Interviewer: The target is a BON domain-containing protein from Pseudomonadota, with this sequence: MDVTEHVKTALQNNDALKGFDITVVTLKGDVRLMGQLDSQAQIDEAIRIARSSDGAHSIHDELTLKK

The starting nanobody is: QVQLVESGGGPVEAGGSLRLSCAASGRTDLIAFMAWFRQAPGKEREFLSVLNPRTGTTSIADSVKGRFTMSRDPAKITVYLQMNGLKPEDTAVYYCAALRRGYIYDADDLSDYADWGQGTQVTVSS

Computed backbone of the complex, before any changes:
Amino acid sequence: MDVTEHVKTALQNNDALKGFDITVVTLKGDVRLMGQLDSQAQIDEAIRIARSSDGAHSIHDELTLKK
Amino acid sequence: QVQLVESGGGPVEAGGSLRLSCAASGRTDLIAFMAWFRQAPGKEREFLSVLNPRTGTTSIADSVKGRFTMSRDPAKITVYLQMNGLKPEDTAVYYCAALRRGYIYDADDLSDYADWGQGTQVTVSS
């Protein structure tokens, strides 16, 4: 399972995150995320998922909180 | 919808430099990432670089790392490709493309890109 499929599966299976428009683009081990979430805890979880993916080498998050 | 227009191509001598531009218009609020590709005659379209146009953070293909740099205009949804040390094998049509927000993409998968410009020709003479 490559980095893209690992991140896709983990985000889709996460109950706290699966209802949000999180955009991800990967290039090899380089993972970039953007989107708006409801809490810092959700942002931290998305970053943790990306960082924990086998083959991920750098994480660039542009996630923000909804008002 | 989203319109992408490339410019800056043309003839250039080997060892020279060019700067390509891609201006986005229309529903630019839908754009998450912008990318550069190229297609040499008889070859498949090749990924070069991807960038978030609002922050300027980039990933670049190993084949052009050190020679090509992607950047953006912080004032508008416009991205650039600076090409240095050009070689005849860099001759190609260069395309701008965009990824829309809300999905999960592989940057070098052509089928993931919904929005494409018409391309700009770069011709490098020896």

Designer: All the structures and effects on binding discussed here are computed predictions, and none is a laboratory measurement.

Interviewer: Numbering sequentially along each chain, the first candidate changes the binder's Leu99 to Val and Ala107 to Phe, both in CDR3. How does it fare?

Designer: It ranks far worse than the starting design, which remains the template for further substitutions. In the template, Leu99 rests against the target's Val25, while Ala107 makes a backbone hydrogen bond with the target's Thr26 and touches its Leu27. The candidate has no reliable predicted pose. Valine may be too short, or phenylalanine too bulky, but the two effects can't be separated.

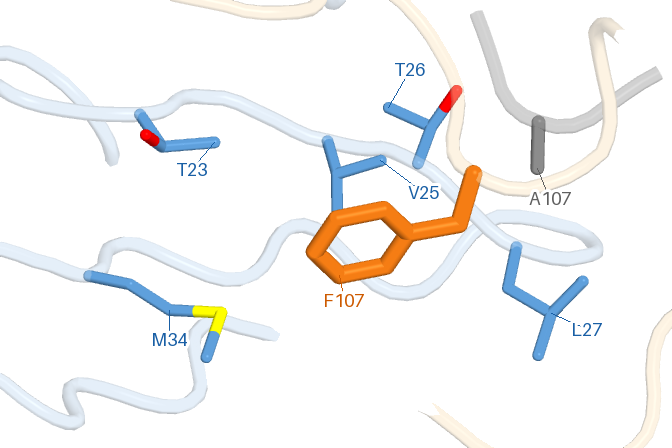
Ala107 to Phe is shown near target Val25, Thr26 and Leu27, with the old side chain gray, the new one orange and target residues blue. Only one of the repeated predictions is pictured each time, with dashes for its possible hydrogen bonds; the text counts only contacts that most of the models share.

Interviewer: What about Tyr103 to Pro, also in CDR3?

Designer: That ranks worse. Tyr103 pairs backbone to backbone with Val24, in a strand of the target, and with proline the placement of the binder becomes uncertain. Proline lacks an amide hydrogen and restricts the backbone, so it probably suits strand pairing poorly.

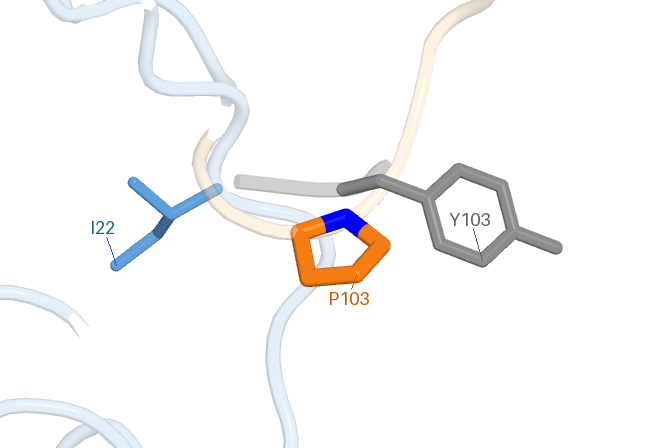
Tyr103 to Pro is overlaid on the template's pose near target Ile22.

Interviewer: Suppose Phe33 to Ser in CDR1 is combined with Tyr105 to Asp in CDR3.

Designer: The pair ranks worse. Phe33 lies against the target's Thr23, Val25, Arg32 and Met34. Tyr105 also covers Thr23 and Val25, and its backbone pairs with the target's Val24 and Thr26. No dependable pose emerges for the candidate. Replacing two aromatic rings with small polar groups plausibly leaves this partly hydrophobic surface uncovered.

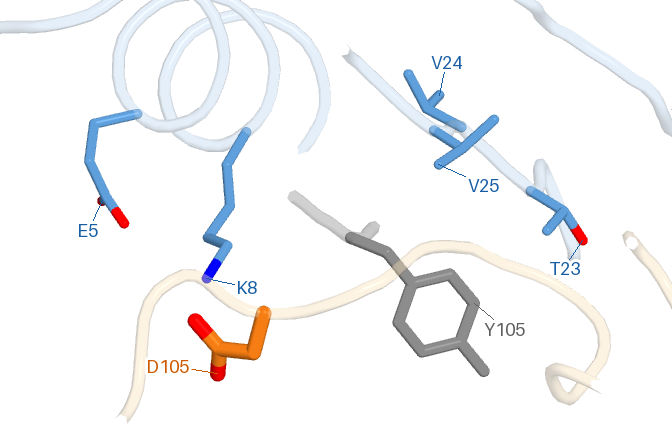
Tyr105 to Asp is overlaid on the template's pose near target Thr23, Val24 and Val25.

Interviewer: And Phe33 to Ser with Arg100 to Ser, in CDR3?

Designer: Again it ranks worse, with no settled pose. Arg100 only grazes the target's Thr23 in the template, so I suspect the loss of Phe33's broad contact. Serine at 33 never appears alone, though, so that remains an inference.

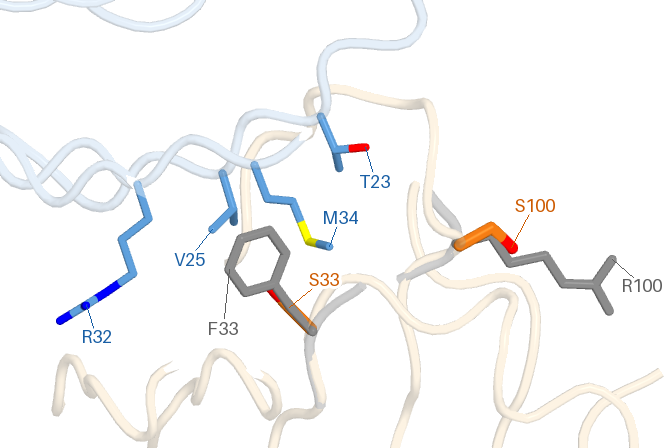
Phe33 to Ser and Arg100 to Ser are overlaid on the template's pose near target Thr23, Val25, Arg32 and Met34.

Interviewer: What does Arg101 to Leu do in CDR3?

Designer: The ranking hardly moves, so the template keeps arginine. Arg101 just brushes the target's Thr23, whereas leucine settles against its Met34. That is a reasonable hydrophobic match, but it brings no predicted advantage.

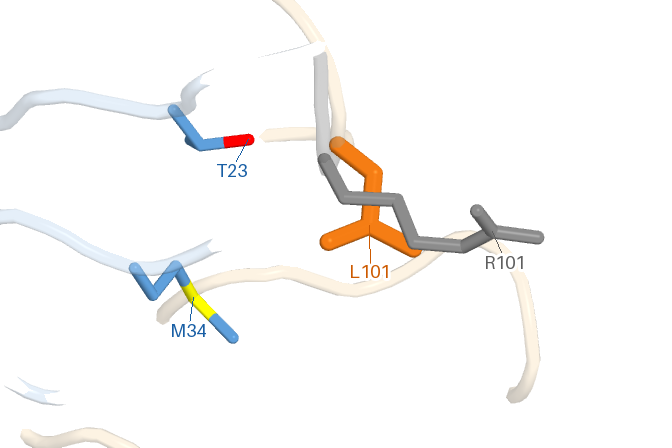
Arg101 to Leu is shown with target Thr23 and Met34.

Interviewer: How about Tyr103 to Gly?

Designer: This candidate ranks better and becomes the template. Glycine keeps the backbone pairing with the target's Val24. Nearby, the binder's Gly102 gains a backbone hydrogen bond to the target's Asp21, and its Asp106 gains hydrogen bonds to the target's Thr4 and Thr26. Removing the large ring may let the loop sit more comfortably along the strand.

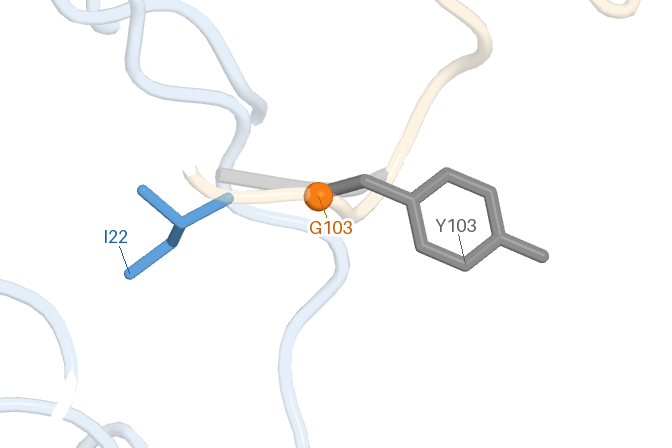
Tyr103 to Gly is shown beside target Ile22.

Interviewer: What happens with Phe33 to Val?

Designer: It ranks about the same, and phenylalanine stays. Valine still reaches the target's Val25 and Met34 but gives up Thr23 and Arg32, and the binder's Thr55 loses its contact with the target's Glu62. Covering the two hydrophobic residues seems to be enough, even without a ring.

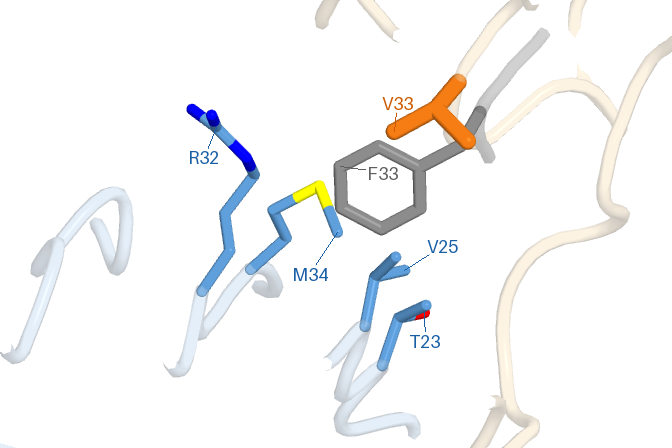
Phe33 to Val is shown with target Thr23, Val25, Arg32 and Met34.

Interviewer: And Ile104 to Val, in CDR3?

Designer: That ranks far better, making it the new template. Isoleucine contacts the target's Lys8 and Val24, and valine keeps both while adding Val7. The slightly smaller side chain probably fits more snugly between the target's helix and strand. The gain comes even though the binder's Asp106 loses its hydrogen bonds to Thr4 and Thr26, and its Asp108 leaves the target's Leu27.

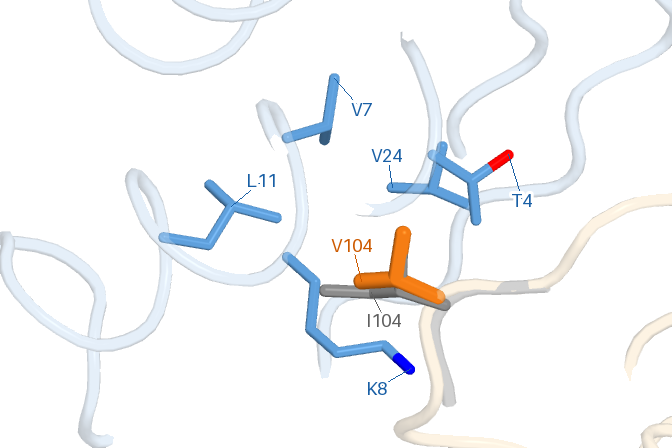
Ile104 to Val is shown among target Thr4, Val7, Lys8, Leu11 and Val24.

Interviewer: Where does Gly103 to Glu land?

Designer: Level with the template, so glycine remains. The backbone bond to the target's Val24 persists, and the binder's Tyr105 picks up contact with the target's Val25. Since glutamate does as well, glycine's special flexibility looks unnecessary. What seems to count is a backbone free to pair, without tyrosine's ring.

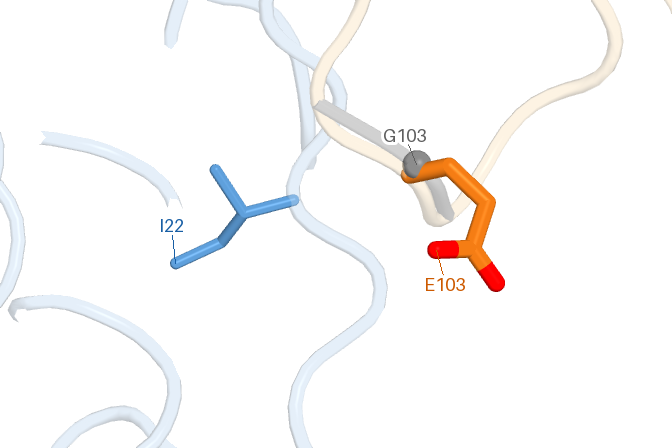
Gly103 to Glu is shown beside target Ile22.

Interviewer: What comes of Asp106 to Glu, further along CDR3?

Designer: The ranking is essentially unchanged, and aspartate is kept. Asp106 touches the target's Thr4 and sits near its Asp2, another negative charge. Glutamate adds a hydrogen bond to Thr4, and the binder's Asp108 regains the target's Leu27, but the like charges stay close.

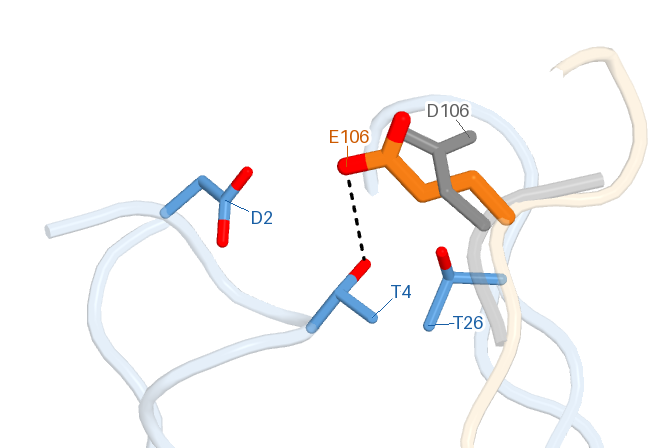
Asp106 to Glu is shown with target Asp2, Thr4 and Thr26.

Interviewer: And Asp106 to His?

Designer: It also ranks about the same and isn't carried forward. Histidine removes the like-charge pairing and hydrogen bonds to both Asp2 and Thr4 on the target. Elsewhere, the binder's Asp62 forms a salt bridge with the target's Lys28. Those favorable-looking contacts bring no gain, which suggests the repulsion costs little.

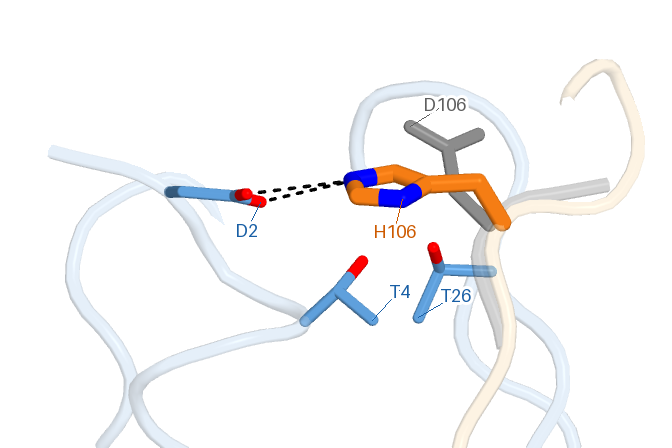
Asp106 to His is shown with target Asp2, Thr4 and Thr26.

Interviewer: What about Asp106 to Phe?

Designer: Phenylalanine ranks far worse. Its ring lies against the target's Asp2 and Thr4 without hydrogen bonding. The binder's Asp108 regains the target's Leu27, but its Val104 loses Val7. Given that aspartate, glutamate and histidine are all tolerated, this spot probably needs a polar side chain, and a large nonpolar one may disturb the fit at 104.

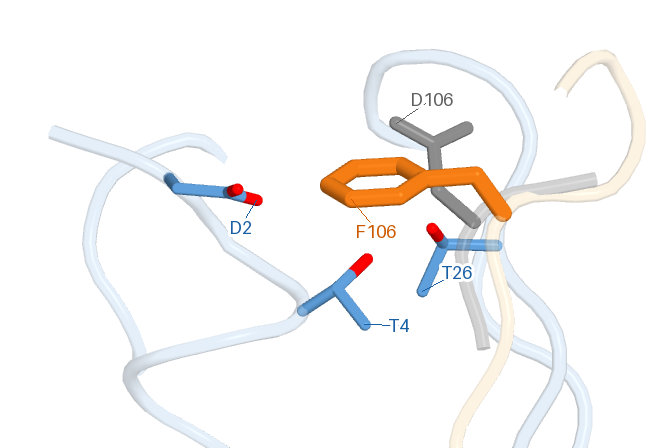
Asp106 to Phe is shown with target Asp2, Thr4 and Thr26.

Interviewer: In CDR2, how do Thr57 to Arg and Thr58 to Ala do together?

Designer: They rank better, and both enter the template. Thr57 hydrogen bonds to the target's Arg32 and Glu62, while arginine loses those bonds and simply lies against Glu62. Position 58 binds the target's Arg32 through its backbone, which alanine preserves. A positive charge near Glu62 might help, but no salt bridge is predicted. The contacts don't explain the gain, and neither substitution can take the credit alone.

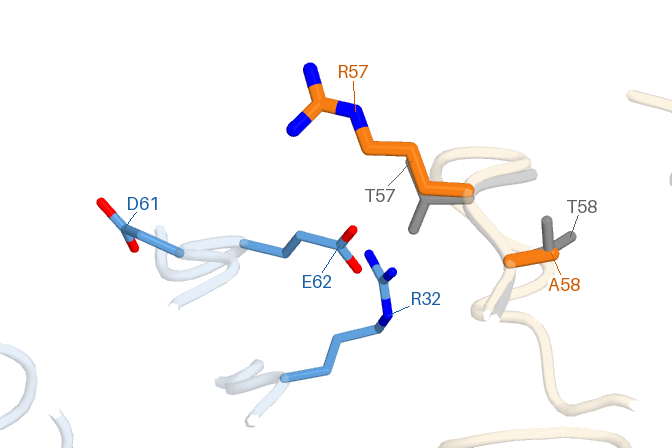
Thr57 to Arg and Thr58 to Ala are shown with target Arg32, Asp61 and Glu62.

Interviewer: Take Asn52 to Lys in CDR2, along with Gly102 to Glu in CDR3.

Designer: That combination ranks far worse. Asn52 hydrogen bonds to the target's Glu62, but lysine finds no lasting partner. Gly102 makes backbone hydrogen bonds to the target's Asp21 and Thr23, and glutamate loses them while placing its negative charge against Asp21. The binder shifts, gaining bonds to the target's Arg32 and contact with Leu27, but its Ala32 leaves the target's Thr23 and Met34, and its Phe33 leaves Val25. Either substitution could be responsible.

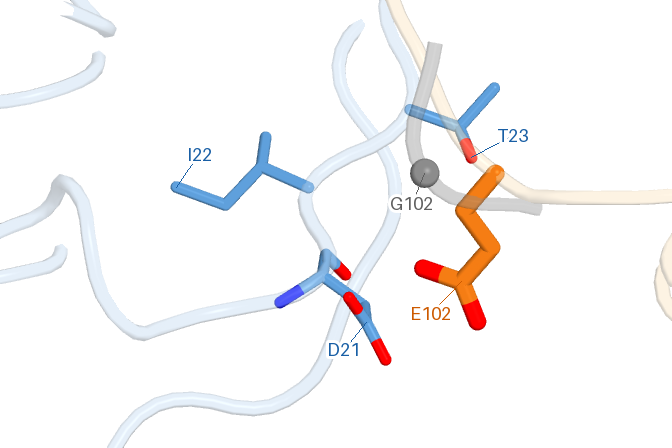
Gly102 to Glu is shown with target Asp21, Ile22 and Thr23.

Interviewer: What does Asn52 to Ala do by itself?

Designer: It ranks worse. Alanine can't replace the hydrogen bond to the target's Glu62, and it only skims that residue and Met34. Lysine also loses this bond, so a short polar side chain that reaches Glu62 appears useful here.

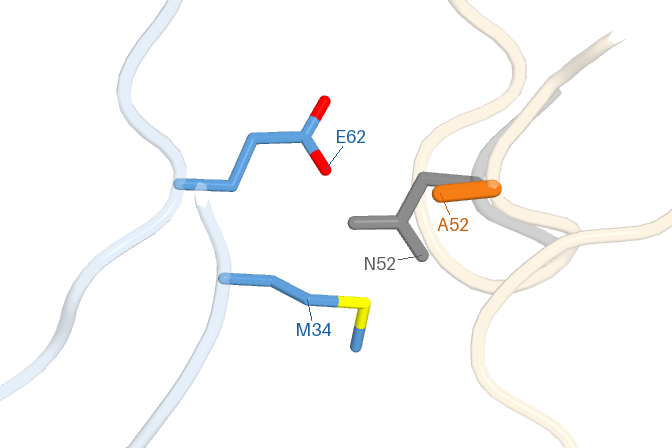
Asn52 to Ala is shown with target Met34 and Glu62.

Interviewer: And Thr55 to Ser, in the same loop?

Designer: Serine ranks worse than threonine. It keeps the hydrogen bond to the target's Glu62 but no longer packs against it, so threonine's methyl group may contribute. I'm cautious about that, because Thr55 loses its Glu62 contacts in the Phe33 to Val candidate with no evident penalty.

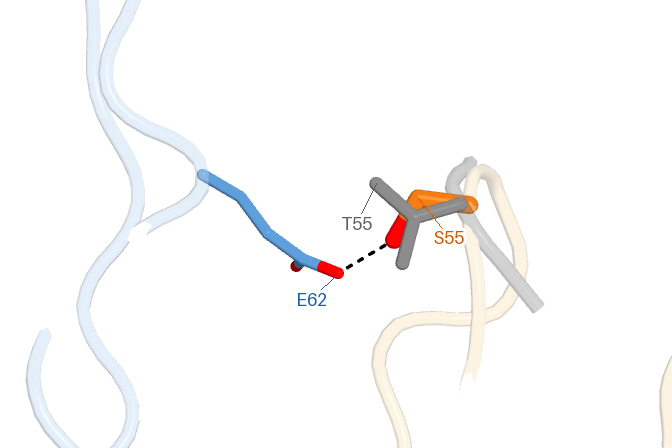
Thr55 to Ser is shown with target Glu62.

Interviewer: How does Ala32 to Ser fare in CDR1?

Designer: There is no real difference in rank, so alanine stays. Both side chains touch the target's Thr23 and Met34, and with serine the binder's Asn52 also reaches Met34. Either small residue seems to fit.

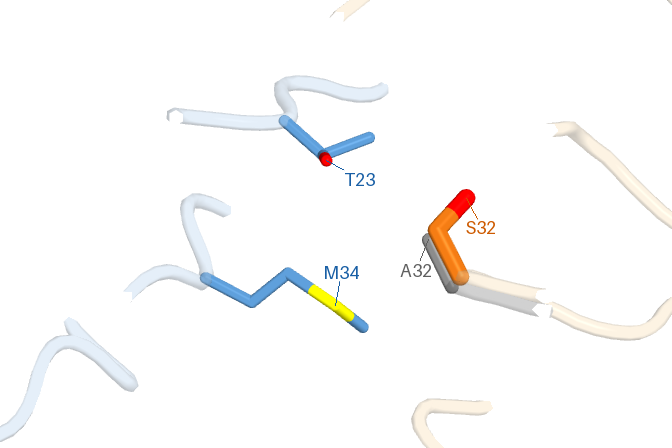
Ala32 to Ser is shown with target Thr23 and Met34.

Interviewer: Which design comes out best overall?

Designer: The one carrying Tyr103 to Gly, Ile104 to Val, Thr57 to Arg and Thr58 to Ala. It ranks far better than the starting nanobody, and its interface is predicted with confidence. Its sequence is: QVQLVESGGGPVEAGGSLRLSCAASGRTDLIAFMAWFRQAPGKEREFLSVLNPRTGRASIADSVKGRFTMSRDPAKITVYLQMNGLKPEDTAVYYCAALRRGGVYDADDLSDYADWGQGTQVTVSS

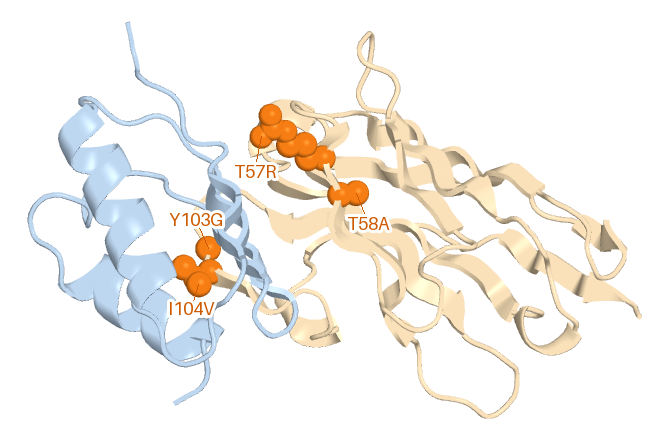
The whole final complex is shown with the target pale blue, the binder pale orange and the side chains that differ from the start as orange spheres.

Interviewer: So what does this target want from a binder?

Designer: The predictions favor a CDR3 that runs along the target's strand, with the backbones of binder positions 103, 105 and 107 pairing to Val24 and Thr26. Glycine or glutamate suits 103, tyrosine less so, and proline is best avoided. Position 104 favors a compact hydrophobic valine, nestled among the target's Thr4, Val7, Lys8 and Val24. Position 106 accepts several polar side chains but disfavors phenylalanine.

The target's Val25 and Met34 favor hydrophobic cover, supplied by phenylalanine or valine at binder position 33, next to a small residue at 32. In CDR2, the predictions favor Asn52 and Thr55 hydrogen bonding to the target's Glu62, with Arg57 and Ala58 taken as a pair. The binder's Ser59 bonds to the target's Asp30 and Arg32, though no candidate varies it.

On the weaker evidence of paired substitutions, I would keep the binder's Leu99, Gly102, Tyr105 and Ala107, and avoid serine at 33 or a negative charge facing the target's Asp21. Extra hydrogen bonds alone don't reliably improve predicted binding, and the largest single gain comes from a closer hydrophobic fit at 104.